Recognizing a charged and greasy face of a Pseudomonas autotransporter

A surface that mixes charged and nonpolar groups poses a double problem: a partner must cover the greasy parts without leaving the polar ones stripped of water and unpaired. The site considered here, on an autotransporter from Pseudomonas amygdali pv. ulmi, is such a surface. Its strands carry acidic and basic side chains, and its loops expose valines, glycines and aromatic rings.

The target sequence, which may be one domain of the protein, is: MNPLFKLSPLAFAVTLALLPDAQAADYVLTNGQETFNSDRVIDGSIEVRSTDGNTSSLTINSGATVTSEGGNIVGQASSTGVNPAQASVIVEGAGSRWVVPRTSFVLGNTIVVGGVGQGDLNVRNGGQVSVRDLDLGEVNGYRSNEFSNAQLLVSGQNSLVDAVNIEAGGVFVYRSSITANDGGKINSQQVDIDSVVNLSGAGTAGTTVARSETETTLLSITAQY

The starting design, a helical minibinder of 86 residues, is: SIQGDMEEFFERFGPISALLQSDDPADVREGKAQLKALLREYAQYLGFFAEDLIAVLDQPVDEPMSPEILKRLERKLRKKFERAME

The predicted pose of the binder on its target:
């Protein structure tokens, strides 16, 4: 009997493989605090979400390498603009890394910070992030969400964000900030800014000129290297 | 092909954009429904942008979108497709 033939009449393969396994398990943290202090492979995205004025925070430390197919750091925007929810990912300490592999698939190559509301990515004290696309604020809240904000902070020796593309700016009213200081570095081939962005920090290491092309900005920031 | 999918997306986006600019709240609601469906159909190229935009479109806001907002939305969408082609 052919072993492959035994596997072929696999009602279990159709039933088991198509739905549960095809829906790789995203890691979703909502309104909570978690720490990853050992290596993990998330067969899906890491989503850190906060709602209703709460906070949500994921910390990667202790030299852990955490691999995922994408990231989404989303604090729900408040419809009144008061007490927006806060979502954060912190990558800190020597050897600690968040890696989103640069695959041939068009999905799962992106970390989004503050896509709908407020989000923070804080890479510090030797932490590192590797991704193809890093997007700071994509959609933002609707017109009443003036407190929507995306923040990238890279601080301290050997702290690194290595992203092929960094885009800052959103569809609606939007604010973002990009800070590299105290020896932190941001390495990118292309940085695009299309809304109001605060760019600061003495430790900004650049391979790319950032430029503002947005009609809505009252502040035009160009980073050169 | 991704290029062909992008072209079809933007052909369908045009009429949707017109609905989203209408002074008639029923047209805006229809435009939002059509846009959400279109975003889901092409989500493979749009990543989290599709999810996040759908979440915003689900808010009970039926005011017309300005041409400036729709121009920025189109620019973002084009960039997502272009990055998918890289």
């Amino acid at each position: 009997m052919n072993p492959l033939f035994k596997l072929s009449p696999l009602a279990f393969a159709v039933t088991l493989a198509l739905l549960p396994d095809a829906q790789a398990a995203d890691y979703v943290l909502t309104n909570g605090q978690e720490t990853f202090n050992s290596d993990r492979v998330i067969d899906g995205s890491i989503e850190v979400r906060s709602t209703d004025g709460n906070t949500s925070s994921l910390t990667i430390n202790s030299g852990a390498t955490v691999t995922s197919e994408g990231g989404n750091i989303v604090g729900q925007a408040s419809s009144t603009g008061v007490n927006p929810a806060q979502a954060s990912v912190i990558v800190e300490g020597a050897g600690s890394r968040w890696v989103v592999p640069r695959t041939s698939f068009v999905l799962g190559n992106t970390i989004v910070v503050g896509g709908v509301g407020q989000g923070d990515l804080n890479v510090r004290n030797g932490g590192q992030v590797s991704v193809r696309d890093l997007d700071l604020g994509e959609v933002n809240g609707y017109r009443s969400n003036e407190f929507s904000n995306a923040q990238l902070l890279v601080s301290g020796q050997n702290s690194l964000v290595d992203a092929v593309n960094i885009e800052a700016g959103g569809v609606f009213v939007y604010r973002s900030s990009i800070t590299a200081n105290d020896g932190g570095k941001i390495n990118s081939q292309q940085v695009d800014i299309d809304s109001v962005v605060n760019l600061s920090g003495a430790g900004t290491a650049g391979t790319t000129v950032a430029r503002s092309e947005t009609e809505t900005t009252l502040l035009s920031i160009t980073a050169q290297y | 092909s991704i290029q062909g999918d992008m072209e079809e997306f933007f052909e369908r986006f045009g009429p949707i954009s017109a609905l989203l600019q209408s002074d008639d709240p029923a047209d805006v609601r229809e435009g939002k429904a059509q846009l959400k469906a279109l975003l889901r159909e092409y989500a493979q190229y749009l990543g989290f942008f599709a999810e996040d935009l759908i979440a915003v479109l689900d808010q009970p806001v039926d005011e017309p979108m300005s041409p400036e907002i729709l121009k920025r939305l189109e620019r973002k969408l084009r960039k997502k497709f272009e990055r998918a082609m890289e």

Every structure described here, and every gain, loss or lack of change in binding, is a computational estimate rather than a measurement. Each round makes one or two substitutions in the incumbent, the best design so far. At the outset the binder meets the target through its third and fourth helices and the loop between them.

Round 1 makes F48L in helix 3, where the phenylalanine lies against target S45, E47, G71, N72 and V112. Versus the incumbent, the variant is predicted to be about as good a binder. Leucine reaches only target N72, and binder E51 loses both its salt bridge to target R49 and its unfavorable approach to target E47. Relief of that repulsion may offset the lost contacts. F48 stays.

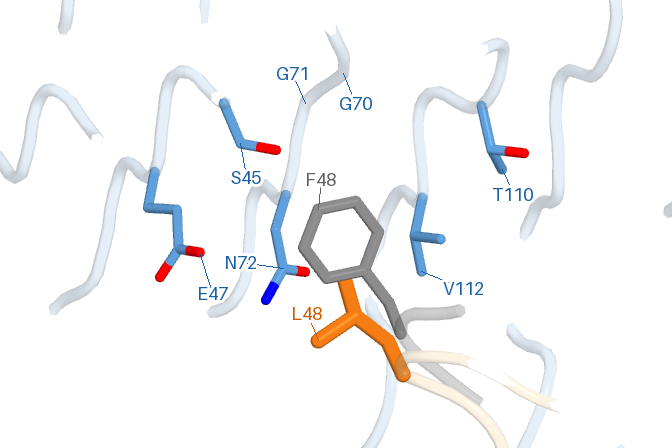
F48L, with the old side chain in gray, the new one in orange, and target residues including S45, E47, N72 and V112 in blue. Here and below, any dashes link polar atoms that lie close in one sampled model; only those that persist from model to model count as bonds in the text.

Round 2 reverses a charge in helix 3 with E51R. The glutamate pairs with target R49 but lies close to target E47. The predicted result is improved binding. Arginine inverts the arrangement, pairing with target E47 while lying near target R49, and binder L53 gains contact with target F172. Either residue meets both attraction and repulsion, so the advantage may lie in arginine's reach or the generally acidic character of the site. E51R is carried forward.

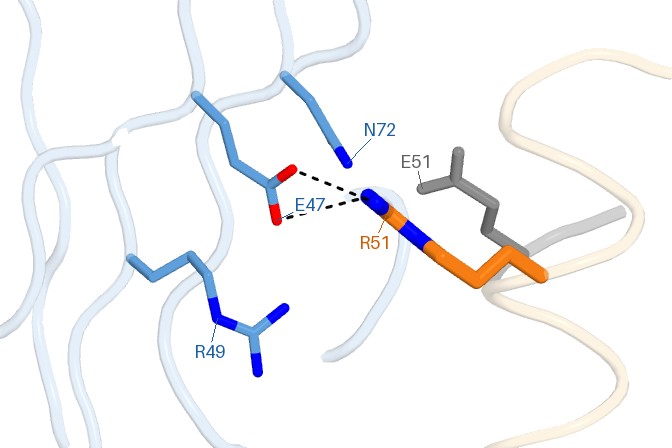
E51R with target E47, R49 and N72.

Round 3 makes R75K in helix 4, where the arginine forms a salt bridge with target D194. Computationally, the variant binds comparably to the incumbent. Lysine only grazes D194, and binder L53 leaves target F172, which suggests that neither contact contributes much at this stage. R75 stays.

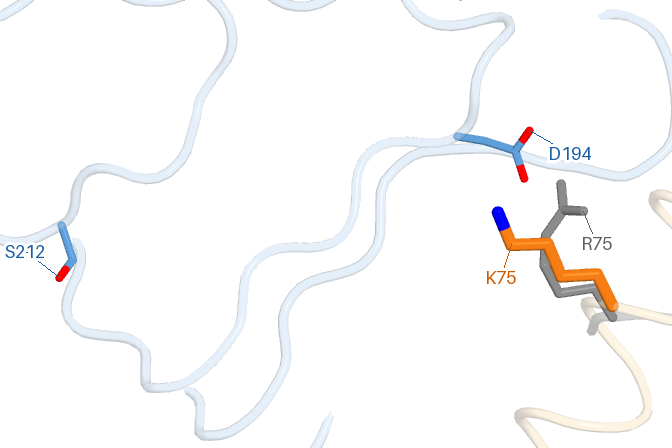
R75K with target D194 and S212.

Round 4 combines D52N in helix 3 with V61I in the following loop. The aspartate rests on target V116, and the valine on target Y142 and R143. Against the incumbent, the variant is expected to be the stronger binder. Asparagine keeps the V116 contact and adds hydrogen bonds to target N72 and E138, while isoleucine keeps the partners valine had. Binder F48 also gains target G70. An amide can donate a hydrogen bond to a glutamate that a carboxylate would repel, which is a plausible explanation, although the substitutions are not tested separately. Both are carried forward.

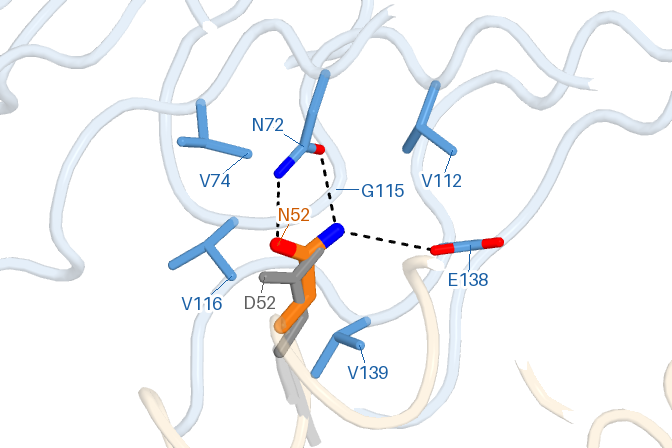
D52N with target residues including N72, V116, E138 and V139.

Round 5 pairs L73F in helix 4 with E86M at the C-terminus. The leucine sits on target V171, and the glutamate just brushes target R132 and N165. On balance, the prediction is poorer binding. Phenylalanine contacts target V139 instead of V171, binder L53 and V56 both lose V139, and methionine finds no lasting partner. The ring may be crowding helix 3 off that valine, a cost that new contacts with target Y142 and S144 would not repay. Neither substitution is kept.

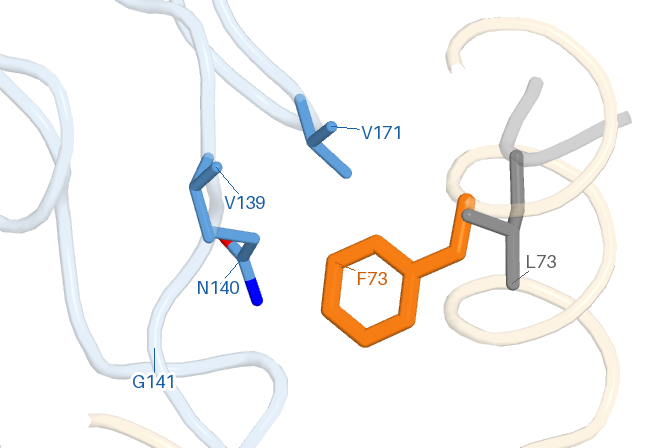
L73F with target V139, N140, G141 and V171.

Round 6 makes A55E in helix 3, where the alanine has no consistent contact with the target. In the calculation, the variant compares favorably with the incumbent. Glutamate forms a salt bridge with target R49 and lies against V116, while binder Q59 settles onto target Y142 and R143. The likely benefit is an acidic partner for target R49, which lost one in round 2, and this appears to outweigh some lost packing on target F172 and E138. A55E is carried forward.

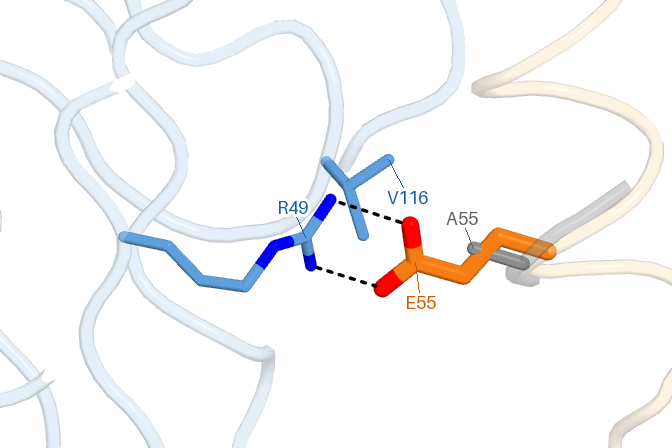
A55E with target R49 and V116.

Round 7 makes R75K and R83F in helix 4. Binder R75 now forms salt bridges with target D194 and E213, and binder R83 leans on target N165. Versus the incumbent, the variant is predicted to be the weaker binder. Lysine retains only D194, and phenylalanine scarcely reaches target R132 and E167. The ring probably suits this polar patch poorly, but R75K may share the cost, since it now removes a salt bridge absent in round 3. The incumbent stands.

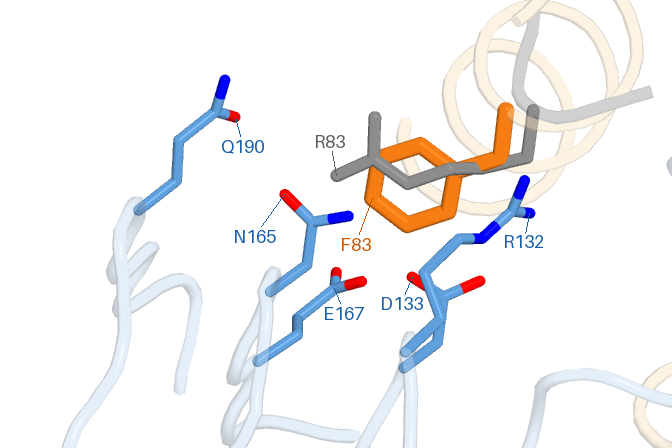
R83F with target R132, D133, N165, E167 and Q190.

Round 8 combines L73F with K79D, also in helix 4. The leucine touches target V171, and the lysine pairs with target D192 near R211. The computed verdict is much poorer binding. Phenylalanine again moves to target V139 as binder L53 loses it. Aspartate gives up the salt bridge and lies near target E167, and binder N52 loses its hydrogen bond to target E138. Charge repulsion probably compounds the disturbed packing, and both substitutions are dropped.

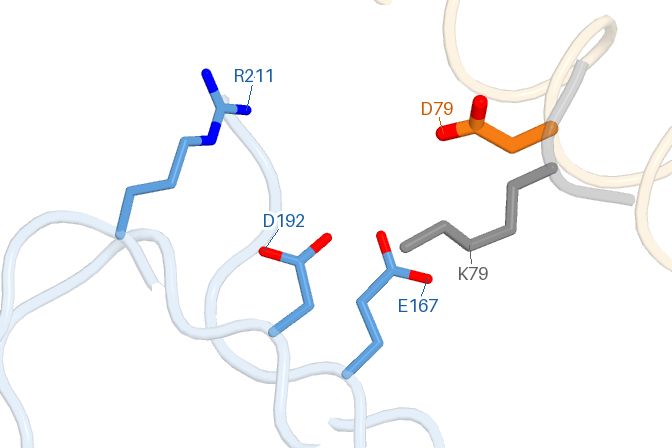
K79D with target E167, D192 and R211.

Round 9 makes K79L and R83L, replacing the binder's partners for target D192 and N165. Computationally, the variant binds less well than the incumbent. Binder L79 lies against target E167, and binder L83 makes a backbone hydrogen bond to target R132. The salt bridge to D192 is gone, and hydrocarbon is probably a poor replacement for positive charge over these acidic strands. Neither leucine is kept.

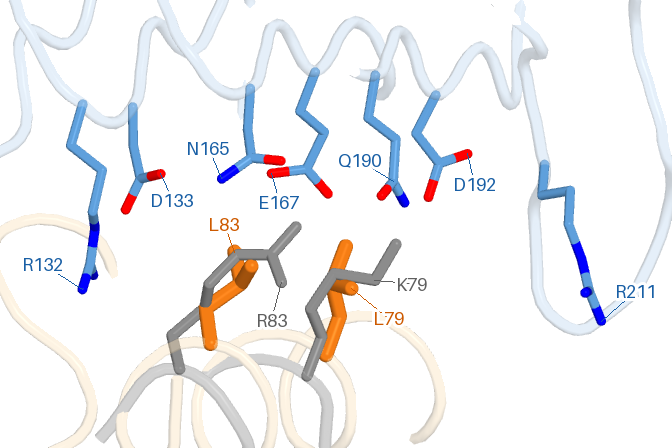
R83L and K79L with target residues including R132, N165, E167 and D192.

Round 10 pairs I61Y in the loop with R75N in helix 4. The isoleucine rests on target Y142 and R143, and the arginine bridges to target D194 and E213. Relative to the incumbent, the variant is expected to bind more weakly. Tyrosine keeps the same partners, whereas the short, neutral asparagine hardly reaches E213. The lost salt bridges are a likely cause, although the bulkier loop residue may contribute. The incumbent is unchanged.

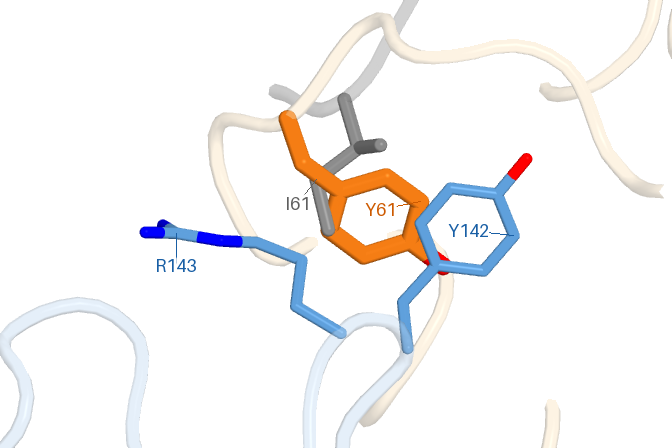
I61Y with target Y142 and R143.

Round 11 makes E55M, replacing the glutamate that pairs with target R49 and rests on V116. The prediction comes down to poorer binding. Methionine keeps the V116 contact but cannot form the salt bridge. Since glutamate fares better than both alanine and methionine, its charge seems to matter more than simply filling the space. E55 stays.

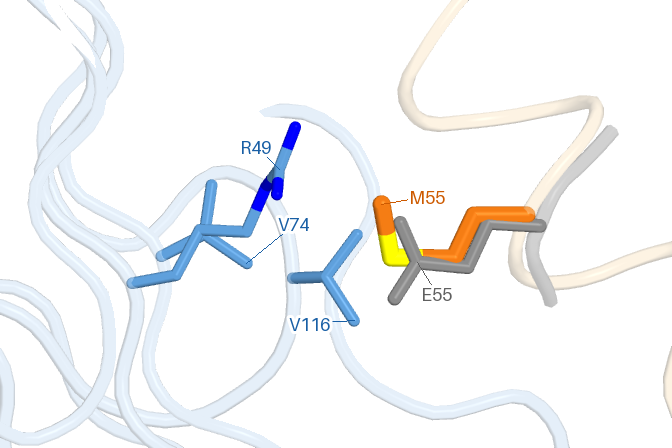
E55M with target R49, V74 and V116.

Round 12 combines D23E, in a loop with no stable target contact, with F48Y. The phenylalanine now lies against target S45, G70, G71, N72, L107 and V112. As modelled, the variant compares unfavorably with the incumbent. Binder E23 still has no partner, while tyrosine hydrogen-bonds to target S45 and the backbone of target G71 but loses L107. These bonds may not repay the cost of removing water from the hydroxyl, though an effect of D23E cannot be excluded. Neither is kept.

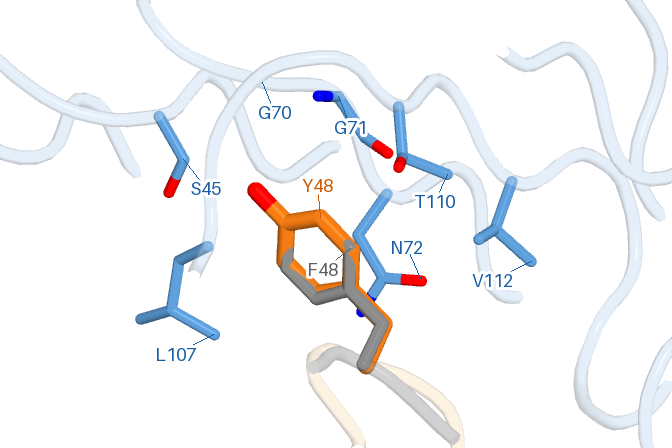
F48Y with target residues including S45, G71, L107 and V112.

Round 13 makes R72K in helix 4 and E86Q at the terminus. The arginine lies on target V171 and Y174, hydrogen-bonding to Y174 and to the backbone of V171, and the glutamate skims target R132 and N165. Versus the incumbent, this is predicted to be the weaker binder. Lysine keeps only the packing on V171, while glutamine stays as peripheral as glutamate. The loss plausibly reflects hydrogen bonds that the broad guanidinium group supplies and an amine does not reproduce, though R72K is not tested alone. The incumbent stands.

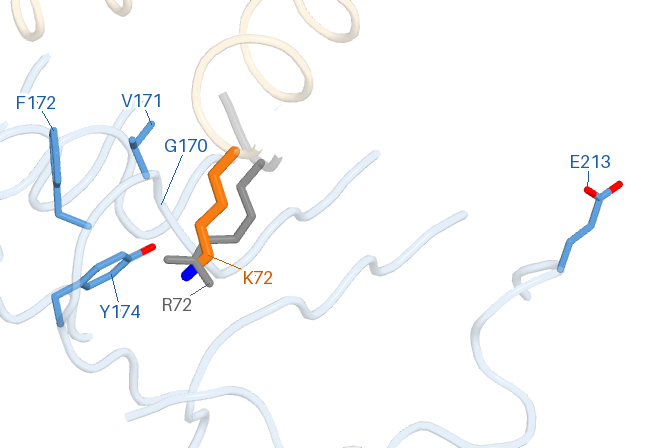
R72K with target G170, V171, F172, Y174 and E213.

Round 14 makes I69L in helix 4, where the isoleucine sits against target F172. The computed outcome is poorer binding. Leucine also touches F172, so the direct contact does not explain the result. The different branching may shift the helix, since binder R72 loses its packing on target V171. I69 stays.

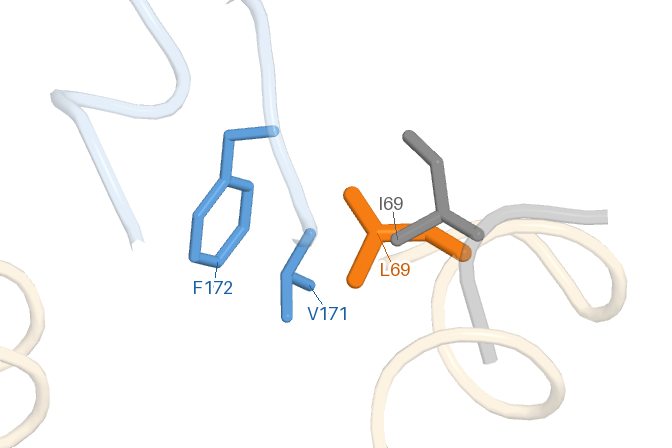
I69L with target V171 and F172.

Round 15 makes F48R, replacing the ring that covers target S45, G70, G71, N72, L107 and V112. Computationally, the variant binds far less well than the incumbent. Arginine gains a hydrogen bond to target S45 and a salt bridge to target E47, but abandons the glycines and L107. The patch probably favors nonpolar cover, and target E47 already has a partner in binder R51. F48 stays.

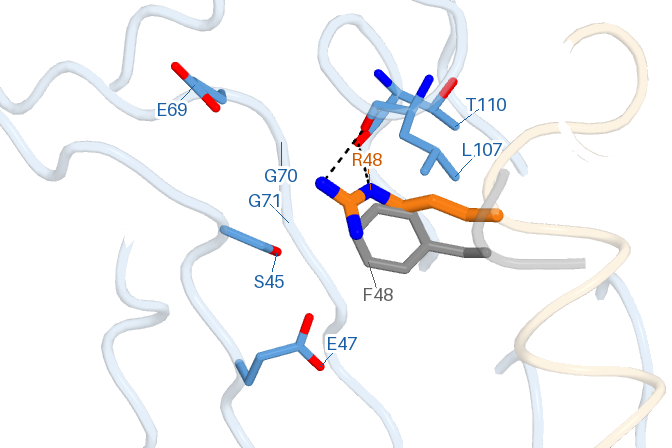
F48R with target residues including S45, E47, G70, G71 and L107.

Round 16 makes N52Y, replacing the amide that hydrogen-bonds to target N72 and E138 and rests on V116. Against the incumbent, the variant is predicted to be much the weaker binder. Tyrosine keeps the bond to target N72 and spreads over target V74, V112, G115, V116 and V139. However, the bond to E138 disappears, and binder F48 loses target G70 and G71. The large ring seems to win its contacts by disturbing a better fit. N52 stays.

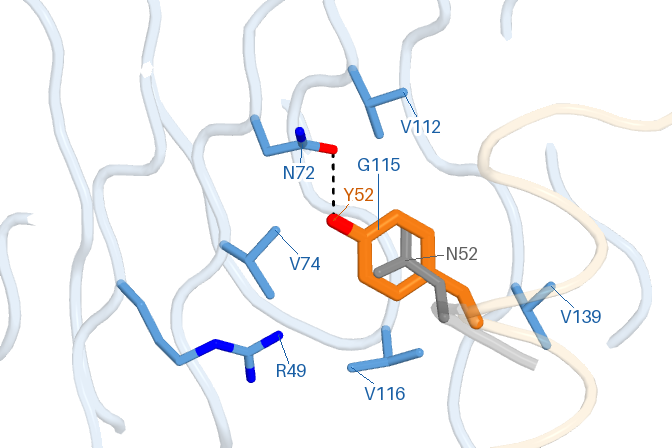
N52Y with target residues including N72, V74, V112, V116 and V139.

The best design overall is the incumbent from round 6, carrying E51R, D52N, A55E and V61I. It is predicted to bind far better than the starting design, and its interface is modelled with confidence.

Its sequence is: SIQGDMEEFFERFGPISALLQSDDPADVREGKAQLKALLREYAQYLGFFARNLIEVLDQPIDEPMSPEILKRLERKLRKKFERAME

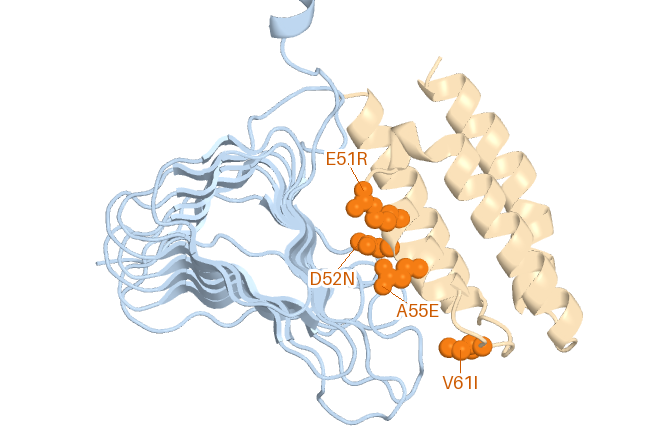
The whole final complex, with the target in pale blue, the binder in pale orange, and side chains that differ from the start as orange spheres.

Along helix 3, the predictions favor polar groups matched to individual partners: arginine at binder position 51 for target E47, glutamate at 55 for target R49, and a compact amide at 52 between target N72 and E138. Position 48 does best with a nonpolar side chain, phenylalanine or, in the starting background, leucine. Binder F49, L53, V56, I69 and L73 cover the target's loop valines and F172, while binder Q59, I61 and M65 gather around target Y142. Most of the later variants predicted to bind more weakly also lose the Q59 contacts, wherever the substitution lies, so that loss may be a symptom of altered fit rather than its cause.

Along helix 4, the predictions favor keeping basic side chains. Binder R75, K76, K79 and K80 face the target's acids, R72 supplies hydrogen bonds, and R83 lies on a polar patch, although the evidence comes mostly from paired substitutions and K76 and K80 are never varied. The changes to avoid are those that accompany predicted losses: a positive charge at 48, a large ring at 52 or 73, loss of the acid at 55, altered branching at 69, and acidic or greasy replacements for the basic residues of helix 4.